The target is the UPF0235 protein NCS13_1_0901 from an unclassified Neochlamydia, possibly a single domain of it, and the binder is a nanobody.

Target sequence: MFKSNLAPIYLPIKVVLKAKKSEIAGWENDRLRIRLSAIPEKGLANDELLRLLSITLGIPKTSLQIVQGKTARLKIVRIEGLSPQTLHHILLSK

Starting nanobody: EVQLLESGGGLVQPGGSLRLSCAASGFTFSSYIMSWVRQAPGKGPEWVSGILRKSGTAYYADSVKGRFTISRDNSKNTLYLQMNSLRAEDTAVYYCARTKNFFSPDAADYRGQGTLVTVSS

The two are predicted to dock like this:
Amino acid sequence: MFKSNLAPIYLPIKVVLKAKKSEIAGWENDRLRIRLSAIPEKGLANDELLRLLSITLGIPKTSLQIVQGKTARLKIVRIEGLSPQTLHHILLSK
Amino acid sequence: EVQLLESGGGLVQPGGSLRLSCAASGFTFSSYIMSWVRQAPGKGPEWVSGILRKSGTAYYADSVKGRFTISRDNSKNTLYLQMNSLRAEDTAVYYCARTKNFFSPDAADYRGQGTLVTVSS
Repeated sequence: MFKSNLAPIYLPIKVVLKAKKSEIAGWENDRLRIRLSAIPEKGLANDELLRLLSITLGIPKTSLQIVQGKTARLKIVRIEGLSPQTLHHILLSK
Repeated sequence: EVQLLESGGGLVQPGGSLRLSCAASGFTFSSYIMSWVRQAPGKGPEWVSGILRKSGTAYYADSVKGRFTISRDNSKNTLYLQMNSLRAEDTAVYYCARTKNFFSPDAADYRGQGTLVTVSS
């Protein structure tokens, strides 16, 4: 375990389904907008969301959990094993 | 200068209620998402609740969901936490925290000095 004392991060997300491709589409107000190519079937969109975040953030999928809005487009994802500074650099600055 | 000043803590019995307030100054309050973070004796900080820039869109840790209500009044630069059905495990110092685009116990770019809540029979 790299940093067992890192506190979890709670990331507000808005999901848009049936997109042409799965991508992080930037910030809209308070939420990270994420487009998913999955159809709105239980589990498919959520699995695709966590896979995309895992790849984008460079952390294992098991370090990610949807803790609110599991069946809604407005979600909170809990992220473990990532510093707030690293998350900021990946998602906010390019 | 950014300041966050918590108040409203105290000693209550299990099942009791408290309302915490956090007065903010020195920044544009309505442009930030806000959190309550607590730290129990001998434990690391725990995120309790967060609220987006617009009132009414709020999120809660599972341990407090249904018992606590976060709110904000952007016209008064004030953040609130209504705490009902308090339990011994809610005993902690409660901090008001300013964050950017996500919530974390450690991600606050500013937090106050805290207000102590003690739940004891």

Numbering is sequential along each chain and follows no antibody scheme. The target site spans strands (Ile9 to Pro12, Trp27, Arg31, Val67, Gln68, Ile76), helical residues (Pro84, Leu87, His88, Leu92) and loops (Ala7, Pro8, Asn29, Asp30). The nanobody's CDR3 lies along the Tyr10 strand and reaches the helical surface, while CDR2 faces the Asp30 loop and Gln68. All structures and changes in binding described here come from computation, not measurement.

## Variant 1: Phe103Asp

Phe103Asp, in CDR3, ranks far worse than the starting design and is dropped. Phe103 forms a backbone-to-backbone hydrogen bond with target Tyr10 and rests against Tyr10 and Pro12. The variant cannot be placed reliably, but a short, charged side chain is probably a poor substitute on this largely nonpolar patch.

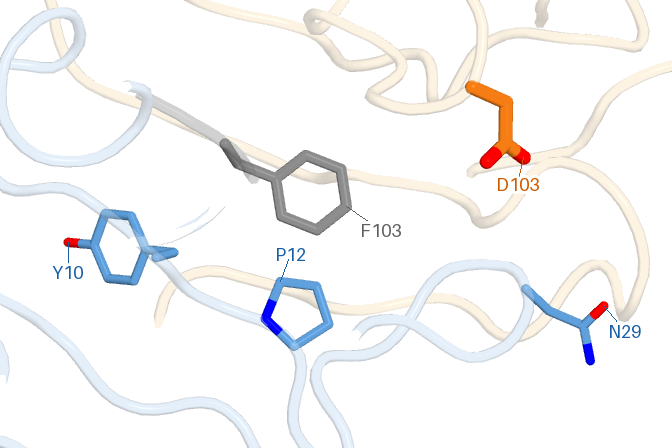
Phe103Asp laid onto the starting pose near target Tyr10, Pro12 and Asn29, with the old side chain gray, the new one orange and target residues blue. In every panel, a dashed line is a polar contact in that particular model; the text goes by what most predictions agree on, which may be fewer bonds.

## Variant 2: Ser104Gly

Ser104Gly, in CDR3, comes out ahead in the prediction and becomes the working design. Serine hydrogen-bonds to the backbone of target Pro8 and contacts Ile9, whereas glycine only grazes Pro8 and Tyr10. Binder Phe103 now reaches target Ile76, and binder Tyr59 trades its hydrogen bond to target Arg31 for contact with Tyr10 and Val67. Removing the side chain may let the surrounding aromatic rings settle better.

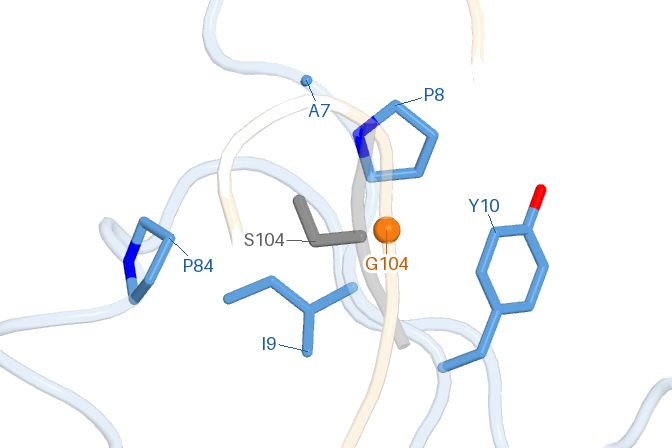
Ser104Gly beside target Ala7 to Tyr10 and Pro84.

## Variant 3: Pro105Ile

Pro105Ile, in CDR3, ranks about level with the working design and is not kept. Proline contacts target Ala7 and Pro8, while isoleucine retains only Ala7. Neither the rigid proline ring nor its Pro8 contact appears essential.

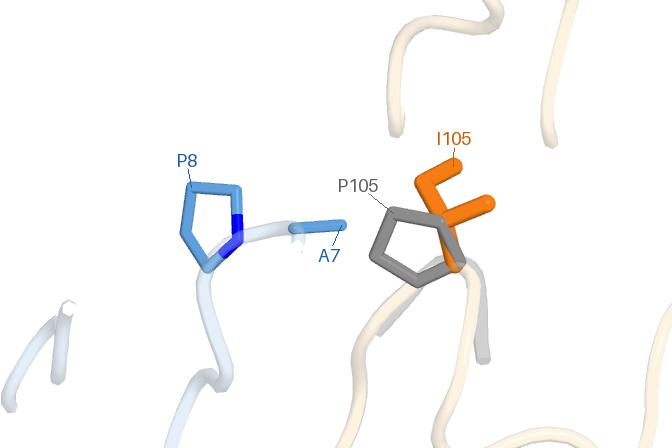
Pro105Ile beside target Ala7 and Pro8.

## Variant 4: Phe103Asn

With Phe103Asn, the nanobody is predicted to bind more weakly, so phenylalanine stays. Asparagine preserves the backbone hydrogen bond to target Tyr10 but loses the ring's packing against Tyr10 and Ile76. The backbone pairing seems to need support from a side chain that covers the neighboring nonpolar surface.

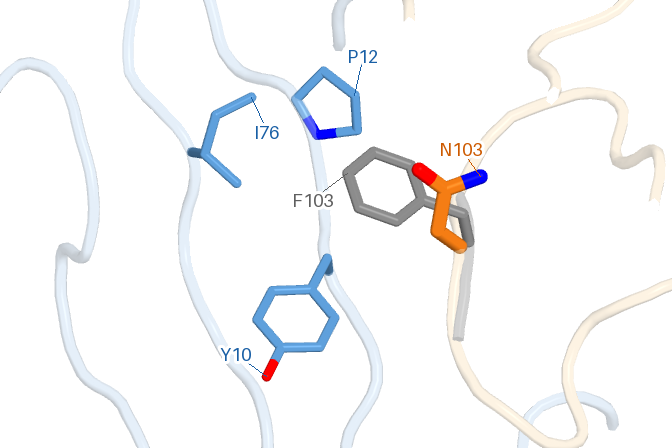
Phe103Asn with target Tyr10, Pro12 and Ile76.

## Variant 5: Phe102Tyr

Phe102Tyr, in CDR3, leaves predicted binding essentially unchanged and is not adopted. Phe102 sits between the target's strand residues Ile9 and Leu11 and its helical Pro84, Leu87 and His88. Tyrosine keeps all of these except His88, suggesting that either ring can occupy this hydrophobic site and that the hydroxyl adds little.

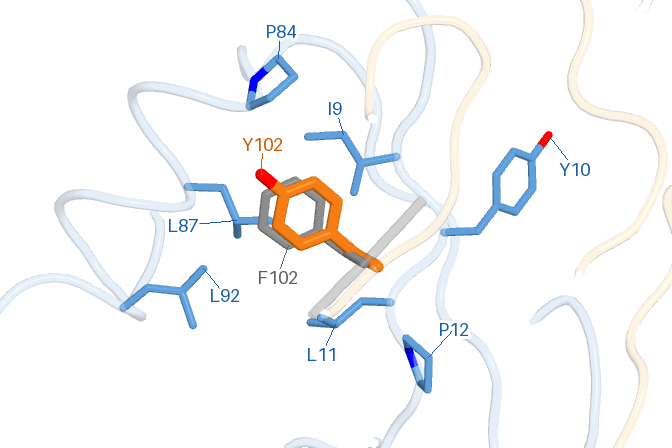
Phe102Tyr among target Ile9, Leu11, Pro84 and Leu87.

## Variant 6: Asn101Thr

Asn101Thr, in CDR3, ranks about the same, and the working design stands. Asparagine contacts target Trp27 and Leu92, while threonine reaches only Trp27. The Leu92 contact apparently contributes little.

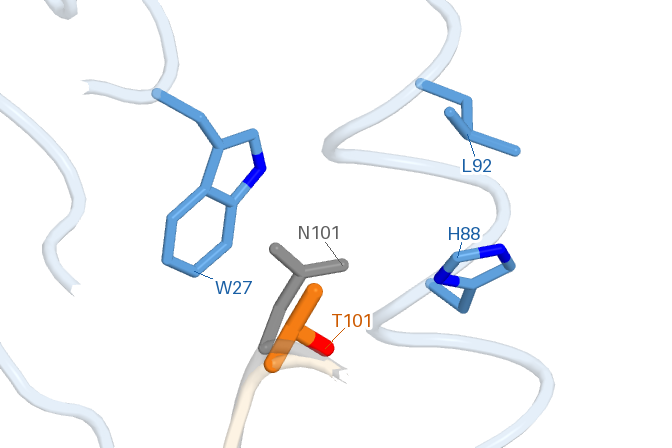
Asn101Thr near target Trp27, His88 and Leu92.

## Variant 7: Gly104Asn

Gly104Asn is a predicted loss, and glycine is retained. Where glycine hardly meets the target, asparagine hydrogen-bonds to the backbone of Ala7 and Pro8 and contacts Ile9 and Pro84. However, binder Tyr59 leaves target Tyr10 and Val67 and regains its bond to Arg31, as it had with serine at 104. A side chain here may gain local contacts at the expense of the wider fit.

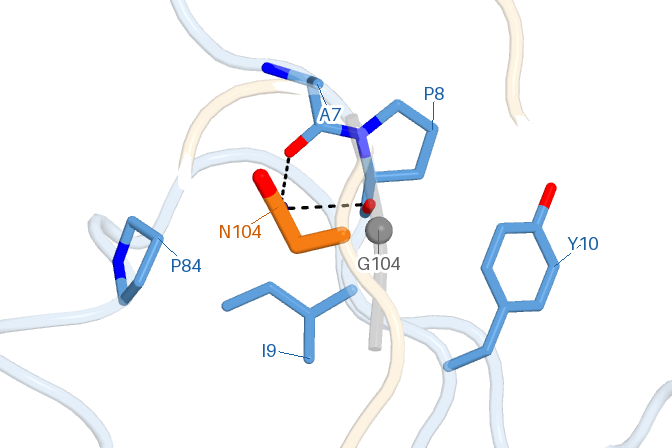
Gly104Asn beside target Ala7 to Tyr10 and Pro84.

## Variant 8: Asn101Ile

Asn101Ile comes out even in the prediction and is set aside. Isoleucine stays against target Trp27 and exchanges Leu92 for His88. A more hydrophobic side chain brings no evident benefit beside the tryptophan.

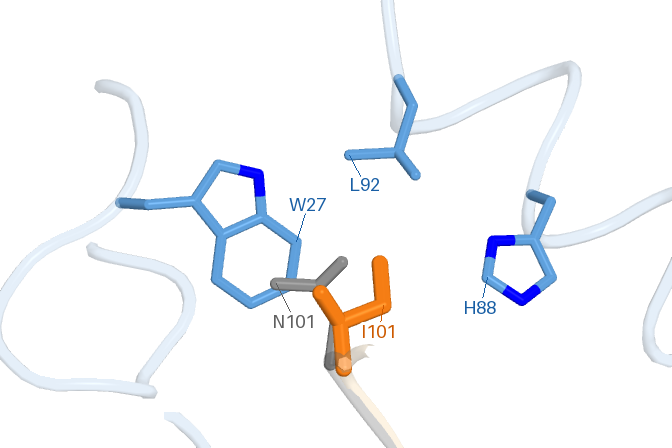
Asn101Ile near target Trp27, His88 and Leu92.

## Variant 9: Tyr59Asn

Tyr59Asn, in CDR2, is expected to bind about as well as the working design, which keeps its tyrosine. The ring contacts target Tyr10, Val67, Gln68 and Ile76. Asparagine retains Ile76 and hydrogen-bonds to Gln68, so a polar interaction may offset the lost packing.

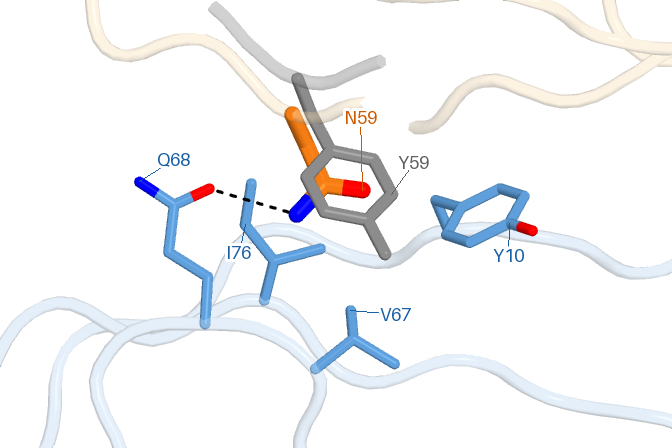
Tyr59Asn with target Tyr10, Val67, Gln68 and Ile76.

## Variant 10: Leu52Tyr

Leu52Tyr, in CDR2, comes out behind in the prediction and is discarded. Leucine lies against target Pro12 and Asp30. The variant's modelled placement is too uncertain to assign contacts, though the larger ring may not fit the space that leucine fills.

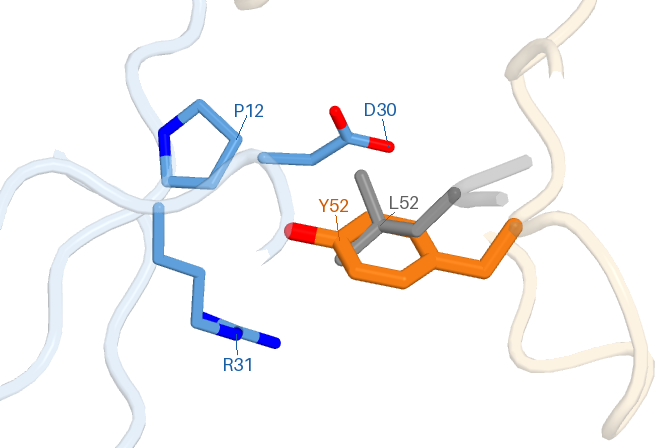
Leu52Tyr near target Pro12, Asp30 and Arg31.

## Variant 11: Asn101Ser

Asn101Ser makes no appreciable difference to the ranking and is not carried forward. Like threonine, serine keeps target Trp27 and gives up Leu92. Even a small side chain seems sufficient here.

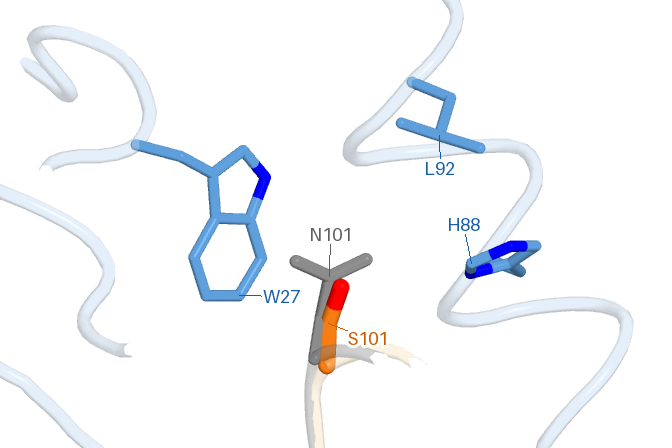
Asn101Ser near target Trp27, His88 and Leu92.

## Variant 12: Arg53Ser

The CDR2 variant Arg53Ser is predicted to bind more tightly, and the mutation joins Ser104Gly in the working design. Arginine lies against target Asn29 and Asp30, hydrogen-bonds to the Asn29 backbone and forms a salt bridge with Asp30. Serine gives these up, keeps the hydrogen bond from its own backbone to Asp30 and adds one from its hydroxyl. Binder Ile33 also regains contact with Asp30. A short donor may suit this acidic loop because it costs less to hold in place than a long, flexible arginine.

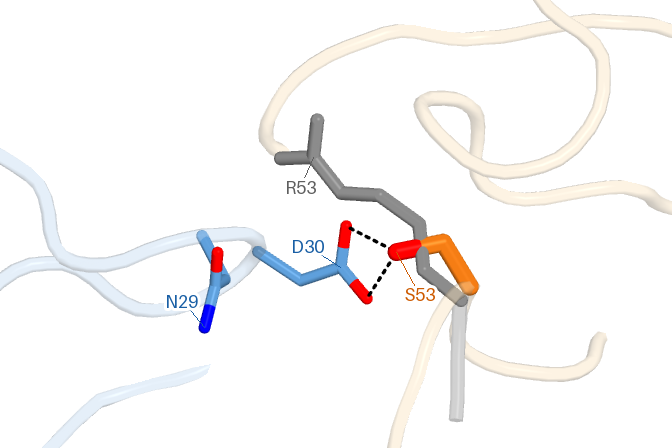
Arg53Ser facing target Asn29 and Asp30.

## Variant 13: Pro105Leu

Pro105Leu is a predicted gain and enters the working design. Leucine keeps target Ala7 and loses Pro8, just as isoleucine does, so the contacts do not explain the improvement. Side-chain shape or loop flexibility could matter, but the isoleucine variant lacks Arg53Ser, making the comparison indirect.

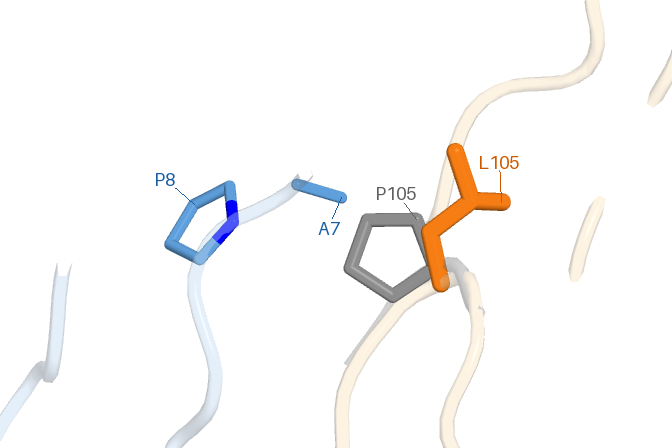
Pro105Leu beside target Ala7 and Pro8.

## Variant 14: Phe103Trp

The Phe103Trp variant is expected to be a much weaker binder and is rejected. Tryptophan keeps phenylalanine's backbone hydrogen bond and its contacts with target Tyr10, Pro12 and Ile76. Around it, binder Trp47 and Tyr59 lose target Tyr10, and binder Leu52 loses target Pro12. The bulkier ring probably pushes these neighbors off the strand.

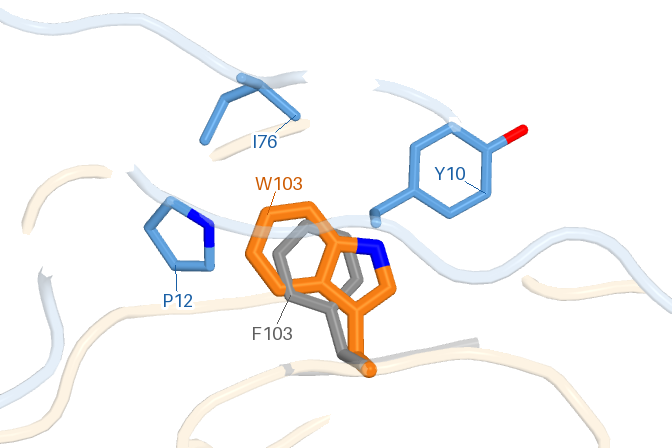
Phe103Trp with target Tyr10, Pro12 and Ile76.

## Variant 15: Phe103Tyr

Phe103Tyr falls far behind in the prediction, leaving the working design unchanged. Tyrosine preserves the backbone bond and the contacts with target Tyr10, Pro12 and Ile76, yet binder Trp47 and Tyr59 again lose Tyr10, and Tyr59 also loses target Val67. The hydroxyl tolerated at position 102 may have neither room nor a polar partner at 103.

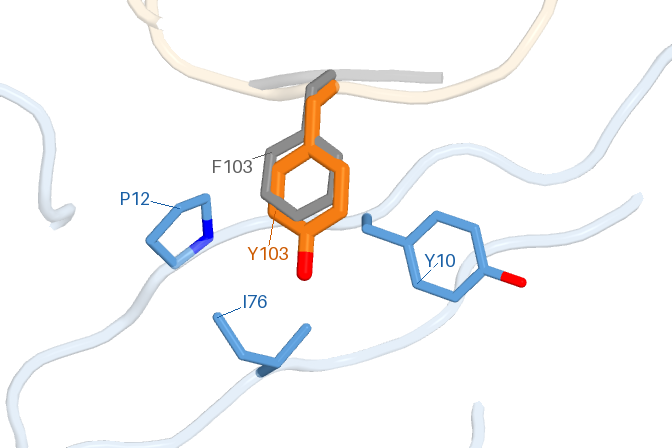
Phe103Tyr with target Tyr10, Pro12 and Ile76.

## Variant 16: Phe103Val

Phe103Val gives a large predicted loss and is dropped. No dependable model of the complex emerges, so its new contacts are unknown. Valine is probably too short to span target Tyr10, Pro12 and Ile76 as phenylalanine does, which suggests that hydrophobicity alone is not enough.

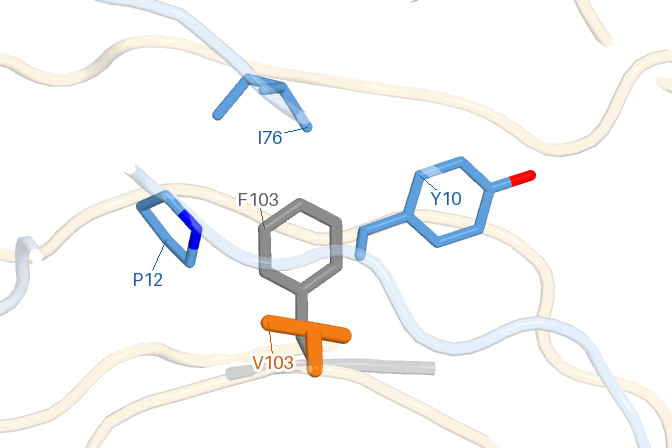
Phe103Val with target Tyr10, Pro12 and Ile76.

## Variant 17: Asn101Leu

Asn101Leu ranks worse, and asparagine remains. In the current working design asparagine contacts only target Trp27, and leucine adds His88. Isoleucine reaches His88 without penalty in an earlier background, so that contact is an unlikely cause. Binder Phe103 loses target Pro12 while CDR2 gains contacts with target Asp30 and Arg31, hinting at a less favorable overall seating, though the reason is uncertain.

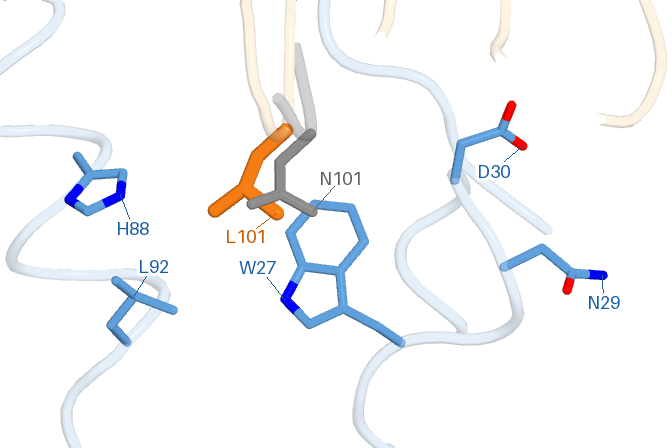
Asn101Leu near target Trp27, Asn29, Asp30, His88 and Leu92.

## The final design

The best design carries Arg53Ser/Ser104Gly/Pro105Leu. It ranks far better than the starting nanobody, and its interface is predicted with confidence.

Final sequence: EVQLLESGGGLVQPGGSLRLSCAASGFTFSSYIMSWVRQAPGKGPEWVSGILSKSGTAYYADSVKGRFTISRDNSKNTLYLQMNSLRAEDTAVYYCARTKNFFGLDAADYRGQGTLVTVSS

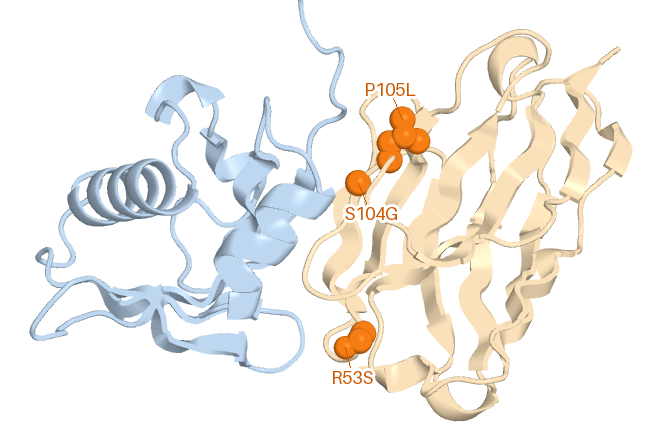
The final complex, with the target pale blue, the binder pale orange and the side chains that differ from the start as orange spheres.

## What this target wants

The predictions favor a CDR3 that pairs its backbone with target Tyr10 and presents aromatic rings at 102 and 103. Binder position 103 is the most demanding of those tested: phenylalanine covers target Tyr10, Pro12 and Ile76, and every replacement tried, whether smaller, larger or more polar, ranks worse. Position 102 accepts phenylalanine or tyrosine between the target's strand and helix. Binder Trp47, in the framework, and Leu52 support this core against target Tyr10 and Pro12, respectively.

Around the core, the predictions favor glycine at 104, leucine at 105 and a short hydrogen-bond donor, serine, at 53 opposite target Asp30. Binder position 59 accepts tyrosine or asparagine, and 101 accepts asparagine, serine, threonine or isoleucine. They argue against replacing Phe103, and against tyrosine at 52, leucine at 101 and serine or asparagine at 104, even where the side chain adds contacts of its own.